# Side-chain chemistry of a minibinder against a DUF4298 protein

A surface that mixes nonpolar side chains with charged ones poses a double problem: a binder must cover the greasy patches without depriving nearby charges of water or a partner. The site studied here, on a DUF4298 domain-containing protein from Flavobacteriaceae, was such a surface, mostly helical, with methionines and tyrosines set among lysines and acidic residues.

Target sequence: MNTIIERITKMENILDELTIVVEKSDKAMSELEDSLKDLKTLKTYYESQYMKDVMADKRLEVPQDLKRGVLSEDAVHMLLTDLFELSNKMEKLSKKIR

Starting minibinder, 93 residues: SLPDAMMSFIDKIGERAGQEMSAEEFWSLLQEIVAQAKKEAEEERTPEEKEEIREMFKHLYRVGDHRGHEDVFRKFVKELPENVRPLAETFLN

Co-folded model of the target and the binder:
């Protein structure tokens, strides 16, 4: 009697916890997918106009009170690097689940 | 000038933004920078000029790396004359 109850209760708790984890993961993946257009826009900027804007900023052609962390040395690079690492993690995780 | 050649490379990469670029295409574009750097192989530069060139090399490395061509950039650096090669090497490990 206790063994049956304990077994079912443990599996119910595991199911509940896994259901939550899967739902959170799915939402995070959906948000990332929805952001891919913005990512492409930022990557295109980084590969094209970014360095020109950095140089213009050094020439003081950009208002100095403008929030312009996007022109910083590392901000965009670190994001793109983090995304590449995340994509590798997603690939590895996908193979583990299958 | 070397900065102008590097900016020209950036313009050409920007024309291909969002498009794949082969290692051969990337290498071909970098050769224009090599040619200009060799024309200026004996040029002496101020610390400010060196820092600008270093920053541009670092950006070119990062663009190349994000396109999957880090190895092409490393090969390119070896072709640079000695007066500028260290500027392209300081961030490579």
């Amino acid at each position: 009697m206790n063994t049956i109850i304990e077994r079912i209760t443990k599996m119910e708790n595991i199911l509940d916890e896994l259901t939550i984890v899967v739902e959170k993961s799915d939402k995070a993946m959906s948000e990332l997918e929805d952001s891919l257009k913005d990512l492409k826009t930022l990557k295109t900027y980084y590969e094209s106009q970014y360095m020109k804007d950095v140089m213009a900023d050094k020439r003081l052609e950009v208002p100095q009170d403008l929030k312009r962390g996007v022109l910083s040395e590392d901000a965009v690079h670190m994001l793109l690097t983090d995304l590449f690492e995340l994509s590798n993690k997603m690939e590895k995780l996908s193979k583990k689940i299958r | 000038s070397l900065p102008d050649a590097m900016m020209s490379f950036i313009d050409k990469i920007g024309e291909r933004a969002g498009q794949e670029m082969s290692a051969e295409e990337f290498w071909s574009l970098l050769q224009e920078i090599v040619a200009q750097a060799k024309k200026e192989a004996e040029e002496e530069r101020t610390p400010e000029e060196k820092e600008e060139i270093r920053e541009m090399f670092k950006h070119l490395y990062r663009v190349g790396d994000h396109r999957g061509h880090e190895d092409v950039f490393r090969k390119f650096v070896k072709e640079l004359p000695e007066n500028v090669r260290p500027l392209a090497e300081t961030f490579l490990n």

The binder met the target mainly through its first and third helices. Each round was compared with the working design, the best variant up to that point. All structures and binding outcomes were computer predictions, not laboratory measurements.

## Round 1: I13V

Predicted binding was essentially unchanged by I13V, so the starting sequence remained the working design. Binder Ile13, in helix 1, only grazed target Glu47, as did the smaller valine. Binder Met56 lost its packing against target Met55, at no evident cost.

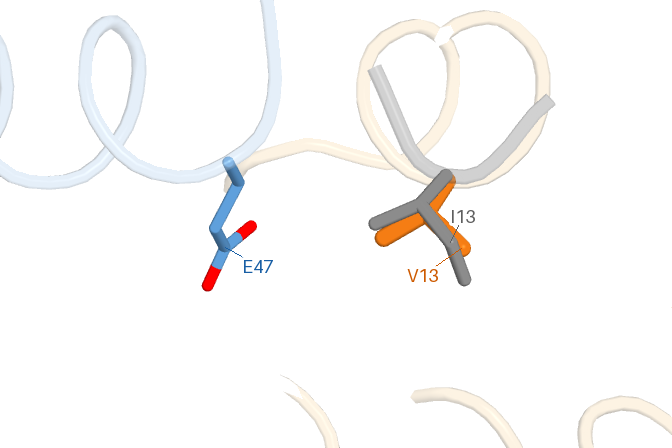
I13V beside target Glu47, with the old side chain in gray, the new one in orange and the target in blue. Dashes in these pictures mark polar contacts in a single prediction; the text goes by what most predictions agree on, which may be fewer bonds.

## Round 2: R62Y

R62Y improved predicted binding and entered the working design. In helix 3, binder Arg62 had formed a salt bridge with target Asp74, hydrogen-bonded to the backbone of target Glu73 and rested against target His77. Tyrosine kept the His77 contact, hydrogen-bonded to Asp74 and added packing against target Tyr46. A ring with a polar tip plausibly suited these aromatic and acidic neighbors.

Elsewhere, binder Gly14 gained a backbone-to-backbone hydrogen bond with target Glu47. Binder Arg54 formed a salt bridge with target Glu73, although binder Glu51 also came near that like charge.

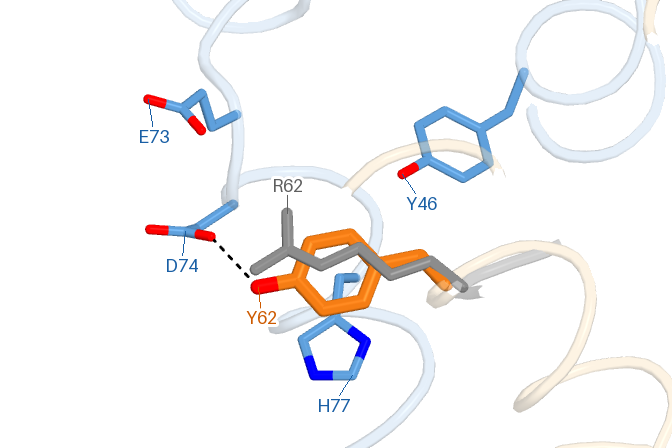
R62Y among target Tyr46, Glu73, Asp74 and His77.

## Round 3: M56W/Y62L

With M56W/Y62L, predicted binding was greatly reduced, and the pair was dropped. Binder Met56 had lain against target Met55, while binder Tyr62 had engaged target Tyr46, Asp74 and His77. The variant could not be placed reliably on the target, leaving its contacts unknown. Tryptophan's bulk, the loss of the tyrosine, or both could have been responsible.

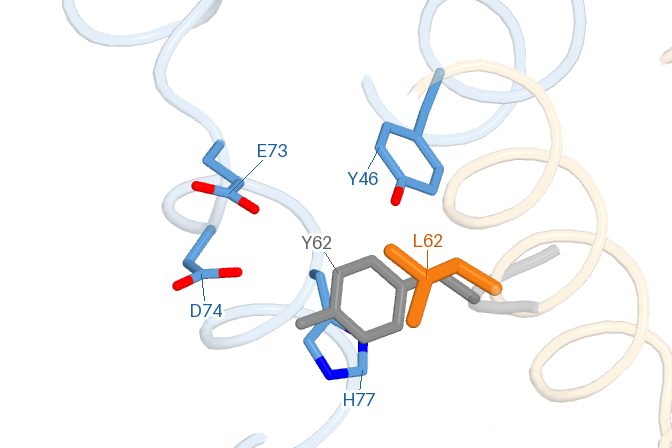
Y62L with target Tyr46, Glu73, Asp74 and His77.

## Round 4: H66Y

H66Y sharply reduced predicted binding and was not kept. Binder His66, in helix 3, had hydrogen-bonded to target His77 and packed against target His77 and Leu80. No dependable arrangement of the complex emerged with tyrosine. Its longer side chain may have been unable to reproduce the fit and bonding geometry of the compact imidazole.

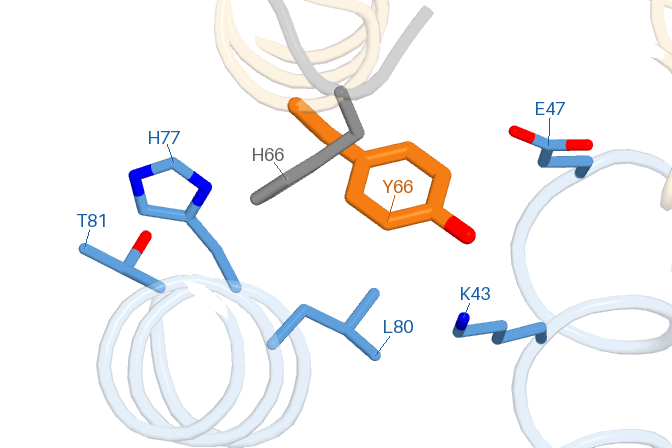
H66Y with target Lys43, Glu47, His77, Leu80 and Thr81.

## Round 5: V63E

Predicted binding was reduced by V63E, so valine stayed. Binder Val63, in helix 3, had made only marginal contact with target Tyr46. Glutamate instead pressed against target Glu47, and repulsion between the acids was a likely penalty. Binder His59 also lost its hydrogen bond to the backbone of target Tyr46. A new bond from the binder's Gly18 backbone to Glu47, and packing of binder His66 against Tyr46, did not compensate.

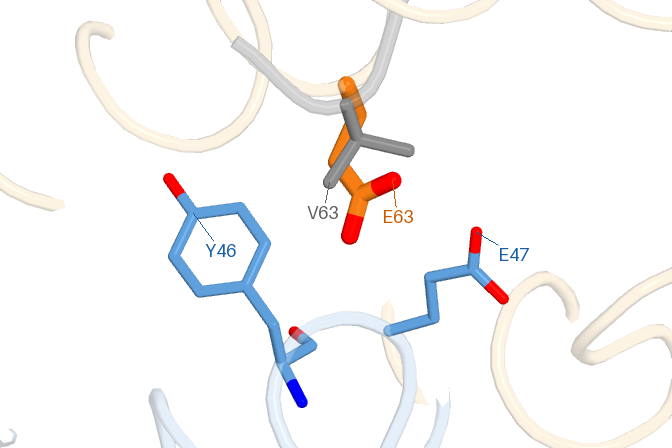
V63E beside target Tyr46 and Glu47.

## Round 6: I13V/R54N

The pair I13V/R54N reduced predicted binding and was set aside. Binder Ile13 now packed against target Glu47, which valine scarcely reached. In helix 3, asparagine lost the salt bridge from binder Arg54 to target Glu73 and found no lasting partner. Binder Glu51 no longer lay near Glu73, and binder His59 lost a hydrogen bond to target Tyr46. R54N seemed the likelier cause, since I13V alone had been neutral, albeit in an earlier background.

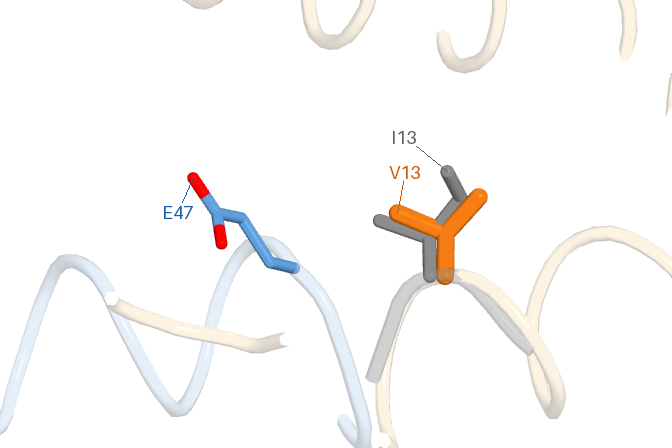
I13V next to target Glu47.

## Round 7: E55L

Predicted binding improved with E55L, which was carried forward. Binder Glu55, in helix 3, had formed a salt bridge with target Lys58 while lying against target Glu73. Leucine packed against both and also reached target Met55. Charged side chains have nonpolar stems, and covering these and the methionine, while removing an acid from beside Glu73, probably outweighed the lost ion pair. The gain came even though binder His59 gave up a hydrogen bond to target Tyr46.

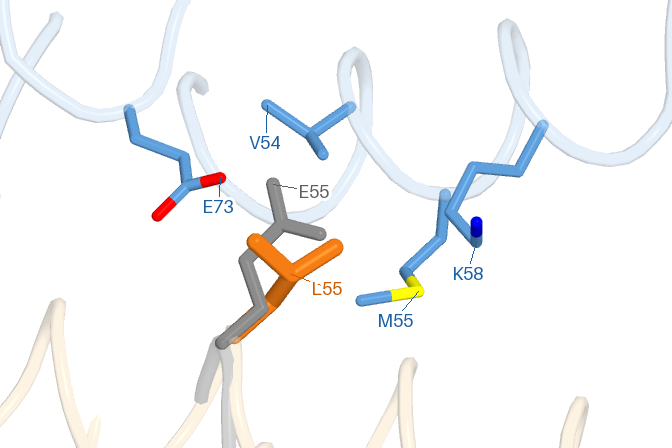
E55L among target Val54, Met55, Lys58 and Glu73.

## Round 8: R54I/L55A

A large reduction in predicted binding followed R54I/L55A, and neither mutation was retained. Binder Ile54 made no persistent contact in place of arginine's salt bridge to target Glu73. Binder Ala55 merely brushed target Met51, Met55 and Lys58, apparently too short to replace leucine's packing. Charge pairing and nonpolar contact were lost together, so their costs could not be separated.

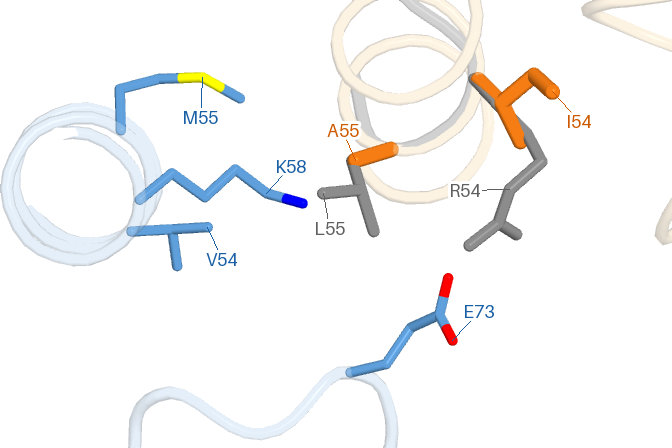
R54I/L55A with target Val54, Met55, Lys58 and Glu73.

## Round 9: F57L/D65I

F57L/D65I improved predicted binding, and both helix 3 mutations joined the working design. Binder position 57 had no stable contact with the target before or after, and binder position 65 only skimmed target His77 in either form. The contacts did not explain the gain. Altered packing within the binder or removal of a helix-unfriendly aspartate might have helped, but neither mutation was tested alone.

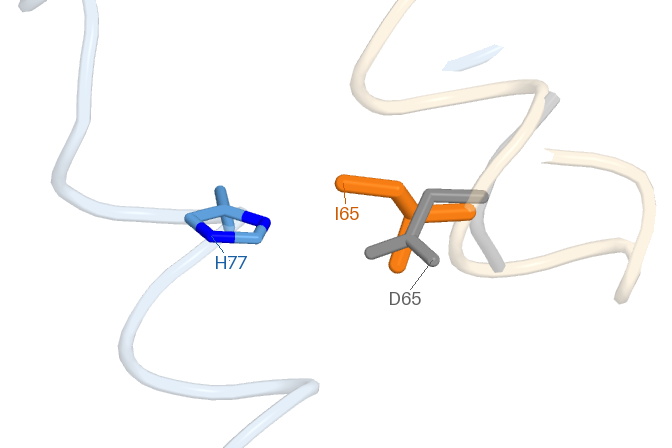
D65I near target His77.

## Round 10: Y62N/H66L

Predicted binding was greatly reduced with Y62N/H66L, which was discarded. Binder Asn62 still lay against target Tyr46 and His77, but hydrogen-bonded to Tyr46 in place of target Asp74. Binder Leu66 packed against target Tyr46 and Leu80, and lacked histidine's hydrogen bond to His77. Binder Ile13 also lost its packing against target Glu47. The missing polar links offered a reasonable explanation, without singling out either mutation.

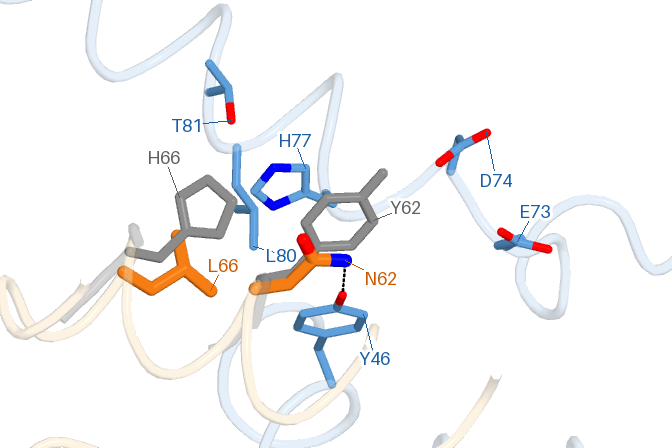
Y62N/H66L with target Tyr46, Asp74, His77 and Leu80.

## Round 11: E51Q

E51Q left predicted binding about the same, and the working design kept glutamate. Binder Glu51, in helix 3, had sat near the like charge of target Glu73. Neutral glutamine only lightly touched target Lys58 and Glu73. Removing the charge brought no clear benefit, suggesting that any repulsion had been mild.

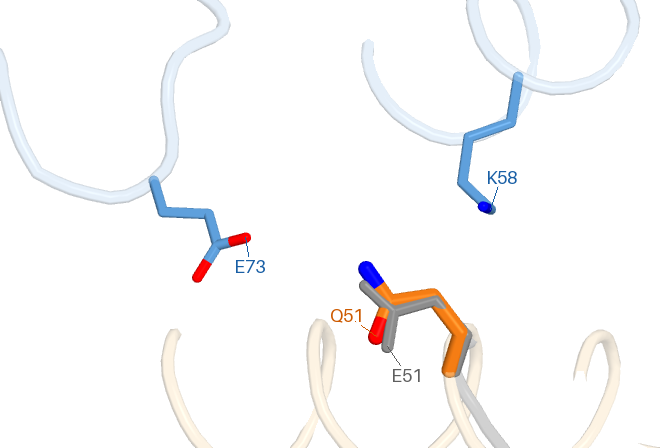
E51Q near target Lys58 and Glu73.

## Round 12: K58Y

K58Y reduced predicted binding and was not adopted. The binder's Lys58, in helix 3, had formed salt bridges with Glu73 and Asp74 in a target loop. Tyrosine packed against target Glu73 and His77 and hydrogen-bonded to Asp74 and His77, but offered no positive charge.

It may also have competed with its neighbors: binder Tyr62 and His66 lost their hydrogen bonds to target Asp74 and His77, respectively. Binder Leu55 also lost contact with target Met55.

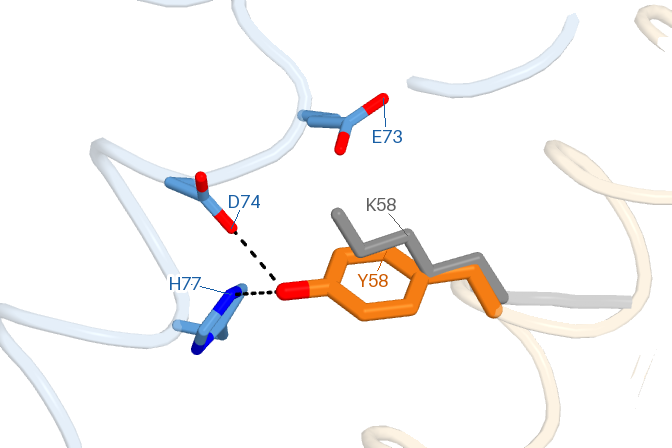
K58Y beside target Glu73, Asp74 and His77.

## Round 13: E51D

After E51D, predicted binding was effectively unchanged, and the working design stayed as it was. The shorter acid at binder position 51 exchanged proximity to target Glu73 for a salt bridge with target Lys58, against which binder Glu52 now packed. Together with E51Q, this suggested a tolerant position where even an attractive-looking ion pair added little.

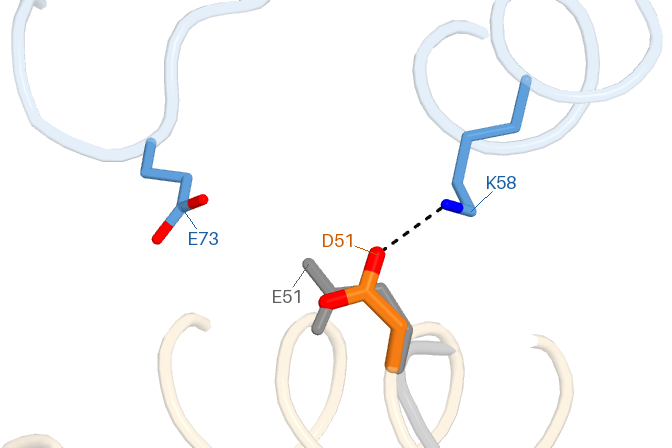
E51D with target Lys58 and Glu73.

## Round 14: I13K/Y62N

Combining mutations as I13K/Y62N reduced predicted binding, so both were left behind. Binder Lys13 hydrogen-bonded to the backbone of target Glu47, replacing isoleucine's packing. Binder Asn62 again touched target Tyr46 and His77 and bonded to Tyr46 instead of target Asp74. Binder Val63 and His66 gained packing against target Glu47 and Tyr46, respectively, while binder Met7 lost contact with target Lys52. The setback was smaller than with Y62N/H66L, hinting that H66L was more costly than I13K alongside Asn62.

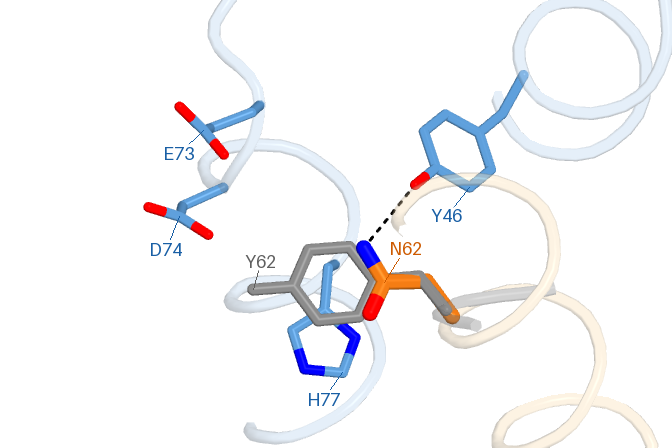
Y62N among target Tyr46, Glu73, Asp74 and His77.

## Round 15: R54N/Y62S

Predicted binding was reduced for R54N/Y62S, which was not carried forward. Binder Asn54 again lacked the salt bridge to target Glu73. Binder Ser62 touched and hydrogen-bonded to target Tyr46 and His77, but did not bond to target Asp74. Binder Glu51 traded its position near Glu73 for a salt bridge with target Lys58. These new polar contacts apparently could not replace the hold on the acidic loop, though either mutation might have dominated.

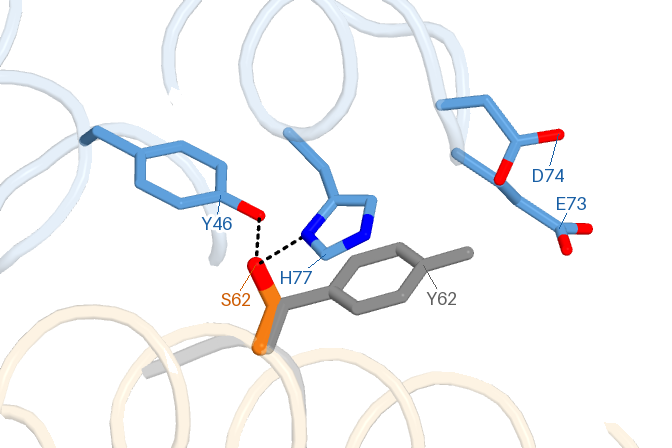
Y62S with target Tyr46, Glu73, Asp74 and His77.

## Round 16: D11F/L55Y

D11F/L55Y strongly reduced predicted binding and was dropped. In helix 1, binder Asp11 had formed a salt bridge with target Lys52, which phenylalanine hardly contacted. Binder Tyr55 packed against target Met51, Val54, Lys58 and Glu73 and hydrogen-bonded to the target backbone at Leu71 and Glu73. However, it no longer covered target Met55, and binder Met56 lost contact with target Met51. The broken ion pair, the rearranged packing, or both may have outweighed the new contacts.

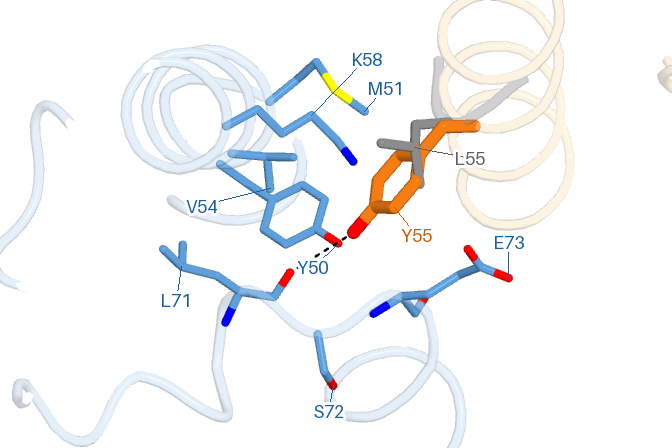
L55Y among target Met51, Val54, Lys58, Leu71 and Glu73.

## Round 17: Y62R

The reversion Y62R reduced predicted binding, and tyrosine was retained. Binder Arg62 recovered its salt bridge with target Asp74 and its bond to the backbone of target Glu73, and still lay against target His77. Packing against target Tyr46 was lost. This echoed round 2 in a new background, supporting the inference that an aromatic ring able to hydrogen-bond to Asp74 suited this position better than a positive charge.

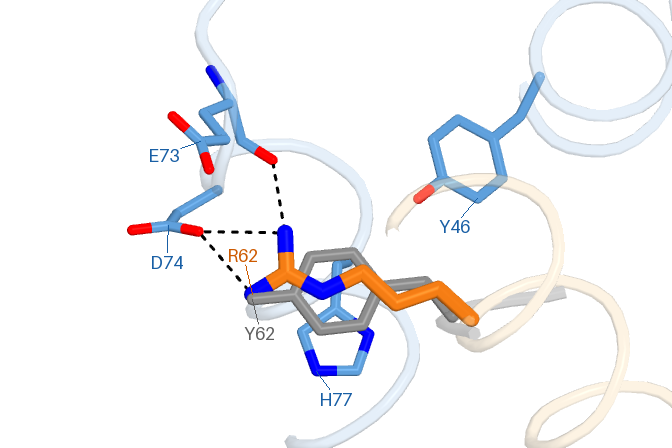
Y62R beside target Tyr46, Glu73, Asp74 and His77.

## The final design: E55L/F57L/R62Y/D65I

The best variant overall was the working design from round 9, whose predicted binding was greatly improved over the start and whose interface was modelled with confidence.

Final sequence: SLPDAMMSFIDKIGERAGQEMSAEEFWSLLQEIVAQAKKEAEEERTPEEKEEIRLMLKHLYYVGIHRGHEDVFRKFVKELPENVRPLAETFLN

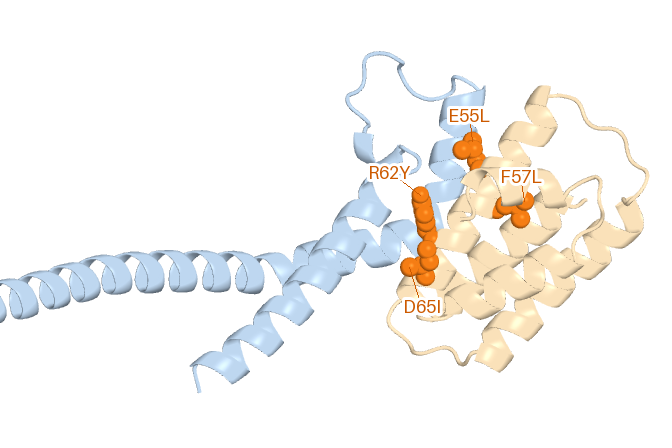
The whole final complex, with the target in pale blue, the binder in pale orange and the side chains of E55L/F57L/R62Y/D65I as orange spheres.

## What this target wanted from a binder

Along binder helix 3, the predictions favored positive charges facing the acidic loop: Arg54 toward target Glu73, and Lys58 toward target Glu73 and Asp74. They favored medium-sized nonpolar side chains, binder Leu55 and Met56, over the patch around target Met51 and Met55. Hydrogen-bonding rings completed this face, with binder Tyr62 spanning target Tyr46, Asp74 and His77, and binder His66 meeting target His77 and Leu80. Binder Leu57 and Ile65 were favored as a pair, for unclear reasons.

Other modelled contacts were never tested alone. Binder His59 lay against target Tyr46, Tyr50 and Met51, and binder Met7 and Ile10 also covered Met51. Binder Asp11 and Arg67 paired with target Lys52 and Glu47, respectively.

The predictions tolerated conservative changes at binder positions 13 and 51. They disfavored glutamate at binder position 63, tyrosine at 58 or 66, every tested replacement of Tyr62, and the combinations that removed Arg54 or Leu55. In general, they favored keeping the binder's links to the acidic loop and methionine patch over trading them for new hydrogen bonds.